Side-chain swaps in a minibinder against a Tissierellales spore coat protein

Target, spore coat protein from Tissierellales: MVINKNKWDIILKEENISTLRRINMSLKNPVSLSQINQKELLTVQDIVSSHQLISKKLGDYANQCQDAQLKQIFQQASQEASTTAQNLIQSL

Starting binder: SPDLRRALKKVLAAAVAMKEKFQELLKPYQNSDDPGDIKSRELRLDIISLEKKAIALIEEAIANA

Computed backbone of the complex, before any changes:
Amino acid sequence: MVINKNKWDIILKEENISTLRRINMSLKNPVSLSQINQKELLTVQDIVSSHQLISKKLGDYANQCQDAQLKQIFQQASQEASTTAQNLIQSL
Amino acid sequence: SPDLRRALKKVLAAAVAMKEKFQELLKPYQNSDDPGDIKSRELRLDIISLEKKAIALIEEAIANA
Repeated sequence: MVINKNKWDIILKEENISTLRRINMSLKNPVSLSQINQKELLTVQDIVSSHQLISKKLGDYANQCQDAQLKQIFQQASQEASTTAQNLIQSL
Repeated sequence: SPDLRRALKKVLAAAVAMKEKFQELLKPYQNSDDPGDIKSRELRLDIISLEKKAIALIEEAIANA
């Protein structure tokens, strides 16, 4: 099933708000989310979710690759996208 | 927020680097008619498209931060 852009944006925003709160609560020094305006928070959530999606797709594509070098490139890029999302979350 | 803007610039650099990596990976296969190369090209184009969309979001976020 193909999710159109508007439906995808809605799903990502709802999940990302809950996800950011869970991540913030698990930090050693939680950042007050009230110090980040709502537009900034939603934009950060969109960027995090975009890279999480990219990471998942890269992993799925690695599983479709027969060429070992290409498979490894997709797997490494998957980890890099996940790390990019994590780094942004940790900067909050 | 200066800290958010700095973090977003690092994310932008990472997103651009990944897009460029896959653009380089695409070059040898751009004109191939081999069915296996066609599928591999499609996967790389999909990732490039997603990174372009992410870059646009990041650039907008930097402008608003």

All structures, and all verdicts on whether binding rose, fell or held, were computed rather than measured.

1. The first candidate combined A14M in helix 1 with I47L in helix 2. Binder A14 had grazed target T84, while binder I47 had rested against target L58 and Y61. With these swaps introduced, binding was predicted to weaken, and the start remained the working design. The candidate could not be placed reliably on the target, so no contacts explained the loss.

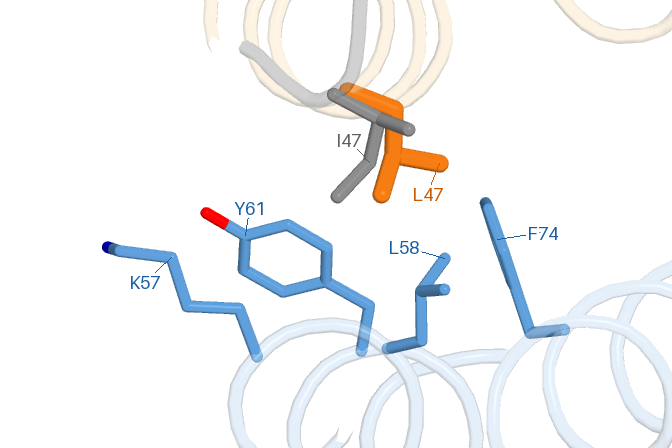
I47L laid onto the earlier pose near target K57, L58, Y61 and F74, with the old side chain gray, the new one orange and target residues blue. Throughout, dashed lines are the polar contacts of just the one model drawn; some don't hold up in repeat predictions, and the text doesn't count them.

2. D3R replaced a helix 1 aspartate that had no lasting contact with the target. The predicted effect on affinity was beneficial, and the swap was kept. The arginine lay against target S91, probably because its longer side chain could reach the end of the target's chain.

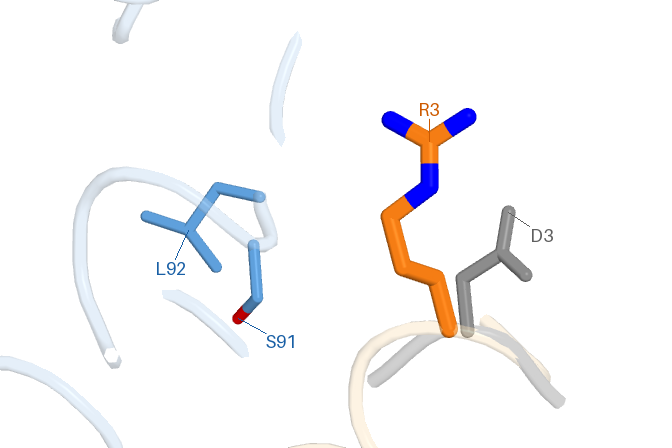
D3R beside target S91 and L92.

3. L25V shortened a helix 1 leucine touching target I73, and L50D put an acid in helix 2 where leucine had met target I54 and K57. The pair made the binder bind better in the model, and both joined the working design. V25 still touched I73, while D50 stayed against I54 and formed a salt bridge with K57. That charge pairing was a plausible source of the gain, though neither swap was tested alone.

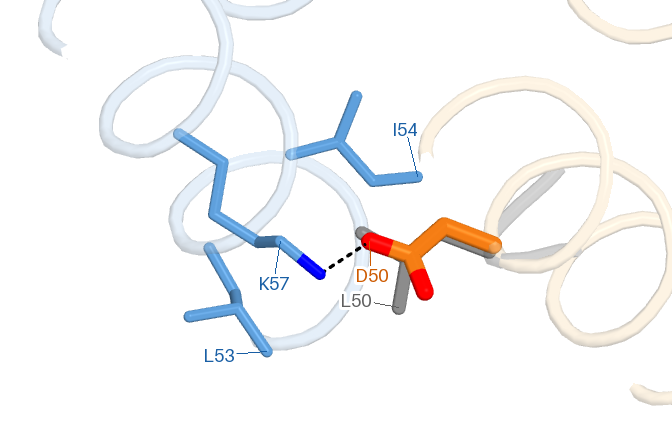
L50D beside target L53, I54 and K57.

4. L8I, A15W and D46Q came together. In helix 1, L8 had contacted target L88 and A15 had brushed target H51; in helix 2, D46 had paired with target K57 and hydrogen-bonded to target Y61. Through these swaps, predicted affinity fell sharply, and they were dropped. No trustworthy pose emerged, so crowding of H51 by the large tryptophan was only a guess.

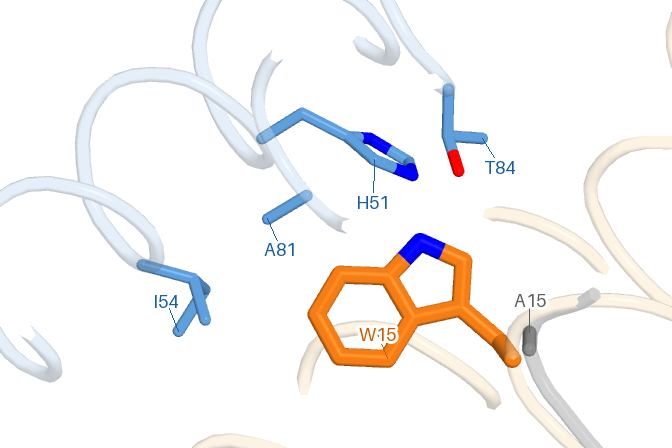
A15W with target H51, I54, A81 and T84.

5. S1N and L4S altered the binder's opening loop and helix 1, where S1 had skimmed target E40 and L4 had leaned on it. With both introduced, binding was predicted to weaken greatly, and neither was kept. N1 found no stable partner, S4 scarcely reached target L92, and the binder shifted position. The leucine's nonpolar bulk may have helped seat this end of the helix.

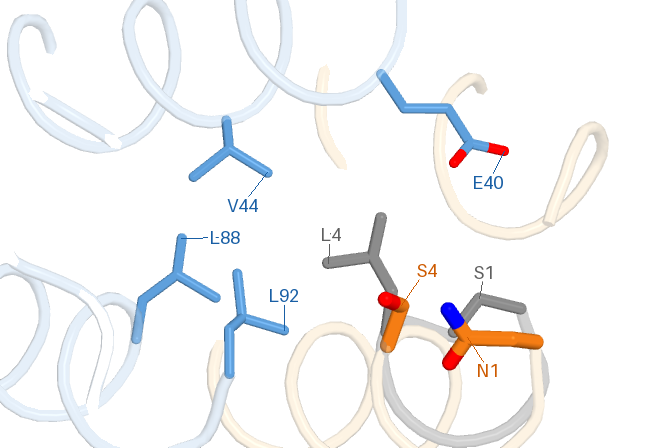
L4S and S1N with target E40, V44, L88 and L92.

6. This candidate carried L4V, I47Y and N64S. Binder L4 had contacted target E40, binder I47 had met target L58 and Y61, and N64, late in helix 2, had grazed target K39. The expected effect on affinity was strongly detrimental, so the working design stood. V4 touched target I36 and E40, S64 stayed near K39, and Y47 met target I54 and L58 but left Y61. Tyrosine may have fitted poorly, but with contacts also gained elsewhere, the cause was unclear.

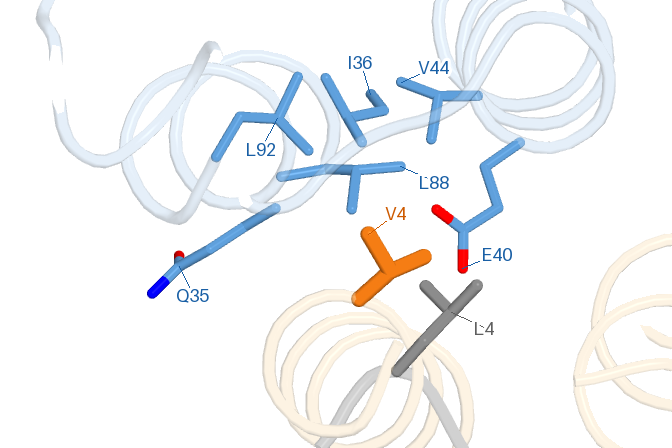
L4V with target Q35, I36, E40, V44, L88 and L92.

7. V11Y enlarged a helix 1 valine nestled against target T84 and L88. This swap alone made the binder bind far worse in the model, and it was discarded. Tyrosine kept both neighbours, added target I47 and A85, and hydrogen-bonded to target H51. Since those additions brought no benefit, the ring was probably too large for a space suited to valine.

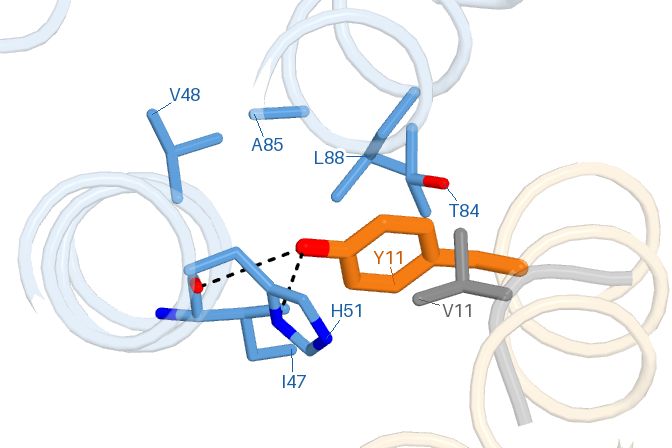
V11Y among target I47, V48, H51, T84, A85 and L88.

8. Next came R3S, F22D and E51G. R3 had hydrogen-bonded to the backbone of target S91, F22 in helix 1 had sat among target L58, I73, F74 and A77, and E51 in helix 2 had brushed target I54. With the binder so modified, computed affinity fell steeply, and the set was dropped. No dependable pose was found. Burying aspartate among nonpolar residues was a likely cost, and glycine may also have loosened helix 2.

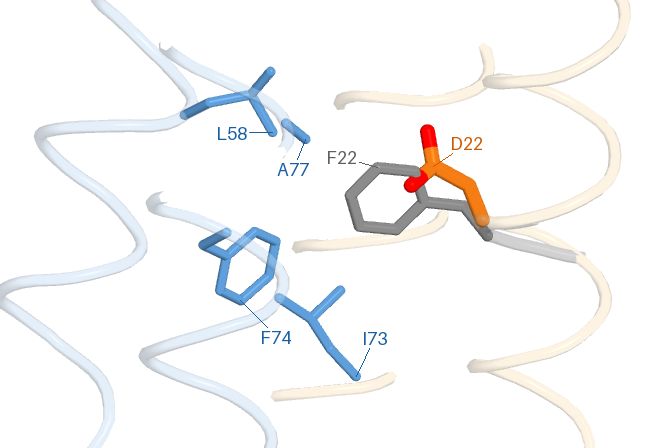
F22D laid onto the earlier pose near target L58, I73, F74 and A77.

9. A15T was combined with L43W and E51L, both in helix 2. A15 and E51 had only grazed target H51 and I54, respectively, while L43 had rested on target Y61. With the three introduced, binding was predicted to improve, and all were kept. T15 hydrogen-bonded to H51, L51 settled against I54, and W43 spread across target Y61, Q64, C65 and F74. A compact polar partner for histidine and fuller nonpolar packing could each have contributed.

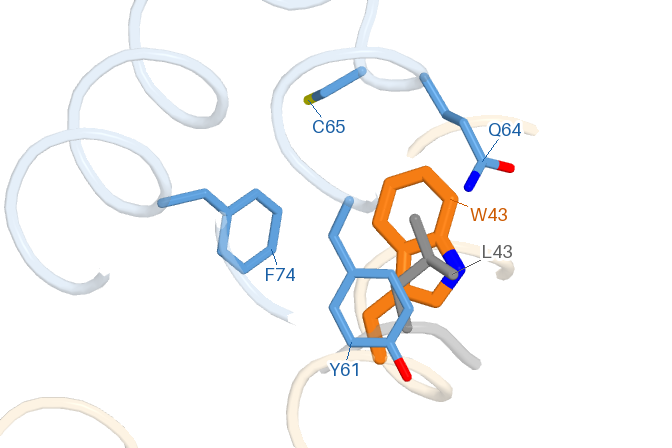
L43W against target Y61, Q64, C65 and F74.

10. L4G removed the binder side chain lying against target E40. The predicted effect on affinity was detrimental, so leucine stayed. Glycine made only glancing contact with target L92, and binder L26 lost its contact with target I73. This single swap suggested that leucine mattered here, through packing, helix stability or both.

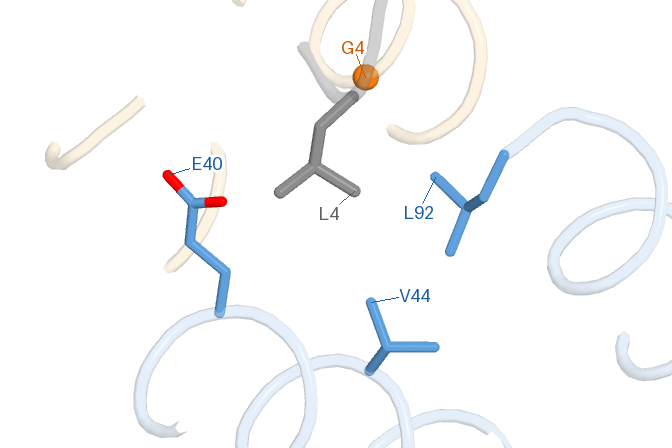
L4G near target E40, V44 and L92.

11. This candidate combined R3H, W43L and A54I. R3 had lightly touched target S91 and L92, W43 had covered the patch around target Y61, and A54 in helix 2 had skimmed target S50, H51 and I54. The swaps made the binder bind much the same in the model and were not adopted. H3 had no steady partner and L43 kept only Y61, while the new isoleucine pressed on target S50 and I54. Gains and losses may have cancelled.

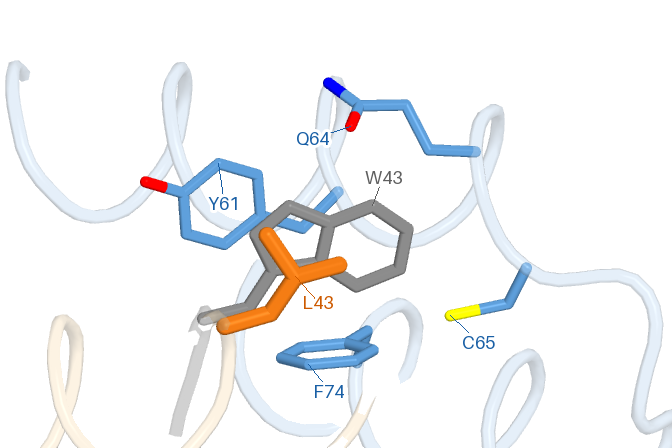
W43L with target Y61, Q64, C65 and F74.

12. M18Y replaced a helix 1 methionine lying across target A77, E80 and A81. Through this swap, predicted affinity held about steady, and methionine was retained. Tyrosine kept E80 and A81 and traded A77 for target H51 and T84, while binder V11 lost touch with T84. Position 18 apparently had room for a ring but gained little from it.

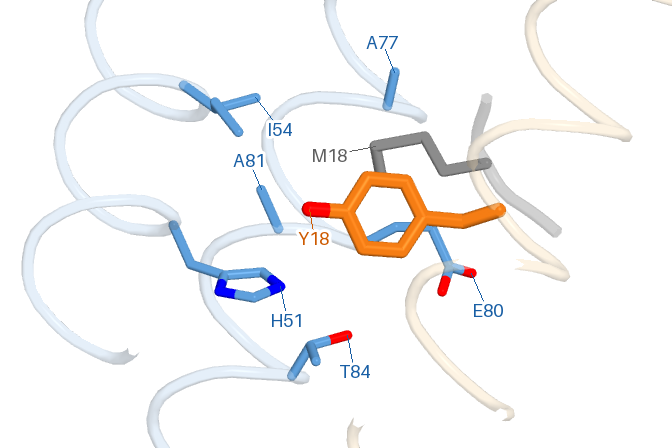
M18Y among target H51, I54, A77, E80, A81 and T84.

13. L8M, Y29F and W43F were tried together. L8 had brushed target I47 and L88, Y29 in helix 1 had hydrogen-bonded to target Q69 and touched target L70, and W43 had occupied the target's Y61 patch. With these introduced, binding was expected to stay about level, and the working design stood. M8 grazed target T43, F29 grazed L70, and F43 kept tryptophan's partners while adding target V2 and I3. A smaller aromatic ring seemed adequate there.

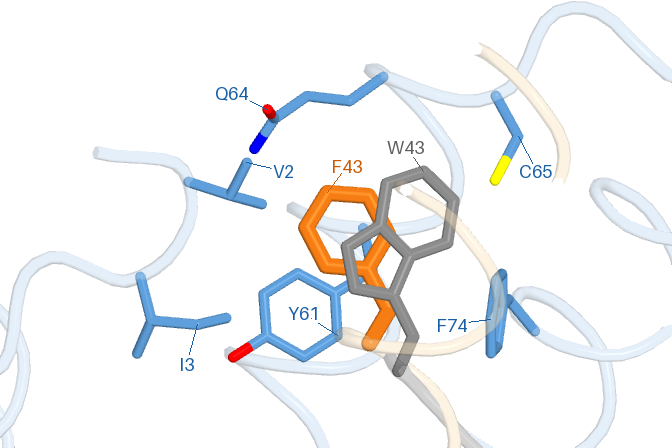
W43F with target V2, I3, Y61, Q64, C65 and F74.

14. R3N, T15Y and W43M changed residues that had, respectively, skimmed target S91 and L92, hydrogen-bonded to target H51, and covered the target's Y61 patch. The computed effect on affinity was severely detrimental, and none was kept. N3 made no lasting contact, M43 lost target C65, and Y15 kept the hydrogen bond while reaching target I54 and A81. As with A15W, excess bulk at position 15 was a reasonable suspect, though neither candidate isolated it.

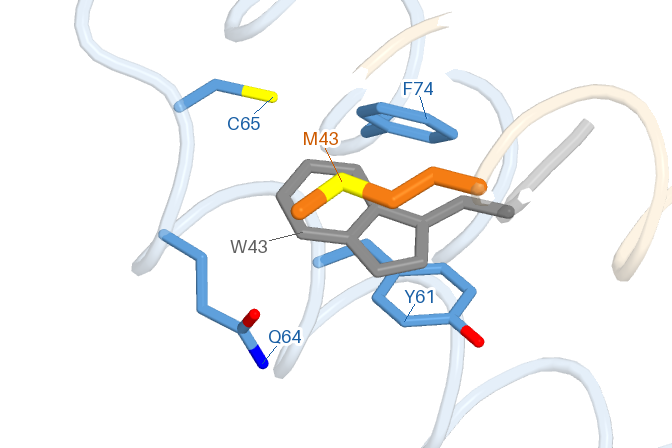
W43M with target Y61, Q64, C65 and F74.

15. F22L came with the helix 2 swaps D37E and R44I. F22 had contacted target L58, F74 and A77, D37 had sat near the like-charged target D67, and R44 had lacked a steady partner. The set made the binder bind better in the model and was carried forward. L22 only brushed target I73, E37 had no stable contact, and I44 lay against F74. Reduced repulsion and new nonpolar packing may have outweighed the lost ring contacts.

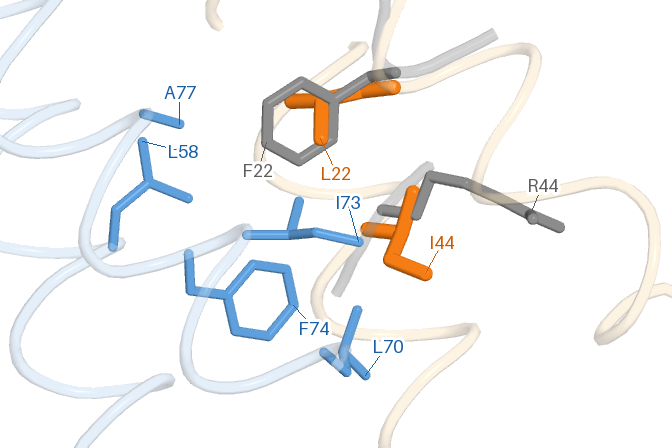
F22L and R44I near target L58, L70, I73, F74 and A77.

16. Y29F, now alone, removed the hydroxyl from a binder tyrosine that had been grazing target D67 and L70. Through this swap, modelled affinity hardly moved, and tyrosine stayed. Phenylalanine rested more fully on L70, but neither that contact nor the hydroxyl appeared decisive.

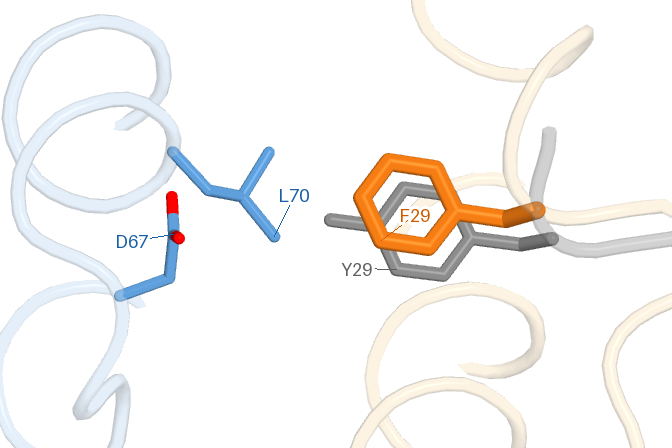
Y29F beside target D67 and L70.

17. D46G removed the binder aspartate that had formed a salt bridge with target K57 and a hydrogen bond with target Y61. With glycine introduced, binding was predicted to stay about the same, and the swap was not adopted. Both interactions vanished, so the contacts did not explain the tolerance. Perhaps they barely repaid the cost of shedding water, or binder D50 sufficed as a partner for K57.

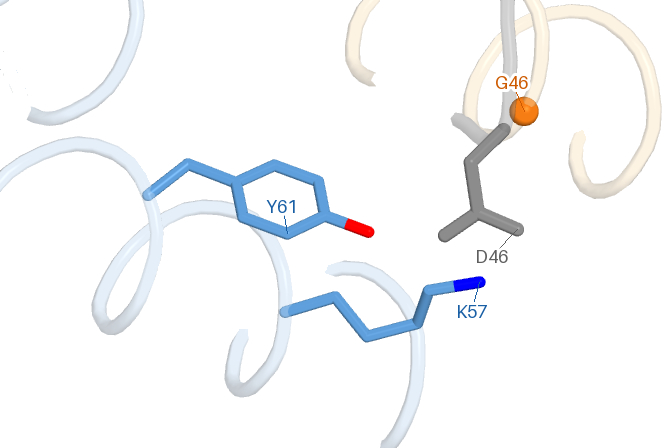
D46G beside target K57 and Y61.

18. K39Y and A61F added rings to helix 2, where binder K39 had no regular partner and A61 had lightly touched target T43 and I47. The predicted effect on affinity was detrimental, and both were dropped. Y39 remained unengaged, while F61 pressed against target E40 and T43. That polar surface may have suited a large nonpolar ring poorly, though K39Y could not be excluded as the cause.

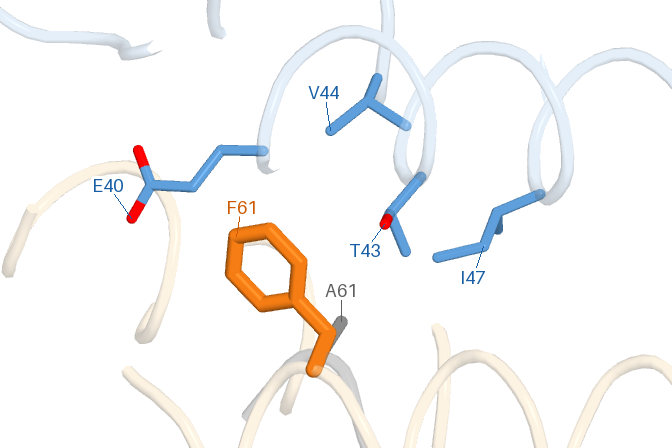
A61F with target E40, T43, V44 and I47.

19. L22F, W43M and K53Q were combined. L22 had skimmed target I73, W43 had covered the target's Y61 patch, and K53 in helix 2 had made no lasting contact. In the model, the swaps made the binder bind about as before, and they were not kept. F22 met target L58, I73, F74 and A77, M43 lost target C65, and Q53 stayed free. Methionine's acceptability here strengthened the suspicion against T15Y in candidate 14.

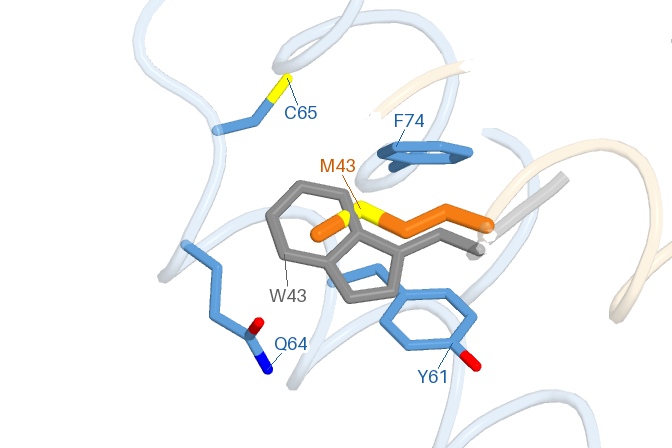
W43M against target Y61, Q64, C65 and F74.

The best design overall was candidate 15, which carried D3R, A15T, F22L, L25V, D37E, L43W, R44I, L50D and E51L. It was predicted to bind far better than the start, with a confidently modelled interface.

Final binder: SPRLRRALKKVLAATVAMKEKLQEVLKPYQNSDDPGEIKSREWILDIISDLKKAIALIEEAIANA

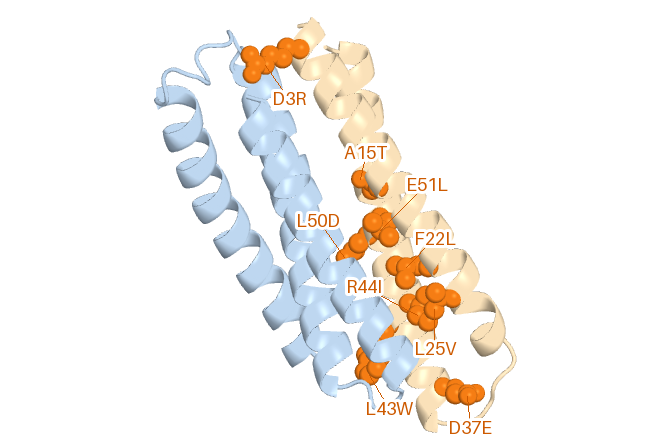
The final complex, with the target pale blue, the binder pale orange and side chains that differ from the start as orange spheres.

On helix 1, the predictions favored leucine at position 4 against target E40, compact valine at 11 against target T84 and L88, and a small hydrogen-bonding residue such as threonine at 15 beside target H51. Arginine at 3 helped on its own, reaching target S91. Binder L8, M18 and V25 continued the nonpolar face, and binder K21 paired with target E80.

On helix 2, the favored designs set nonpolar side chains at 43, 44, 47 and 51 against the target surface formed by I54, L58, Y61 and F74, with an acid at 50 near target K57. Most of these preferences came from grouped swaps and were therefore less certain. Position 43 accepted several sizeable nonpolar residues, and 18, 29 and 46 each tolerated a single swap.

The predictions argued against stripping the side chain at binder position 4 or placing a large ring at 11. More tentatively, they disfavored rings at 15 and 61, an acid at 22, and replacing the isoleucine at 47. Side chains sized to the available space seemed to matter more than simply touching more of the target.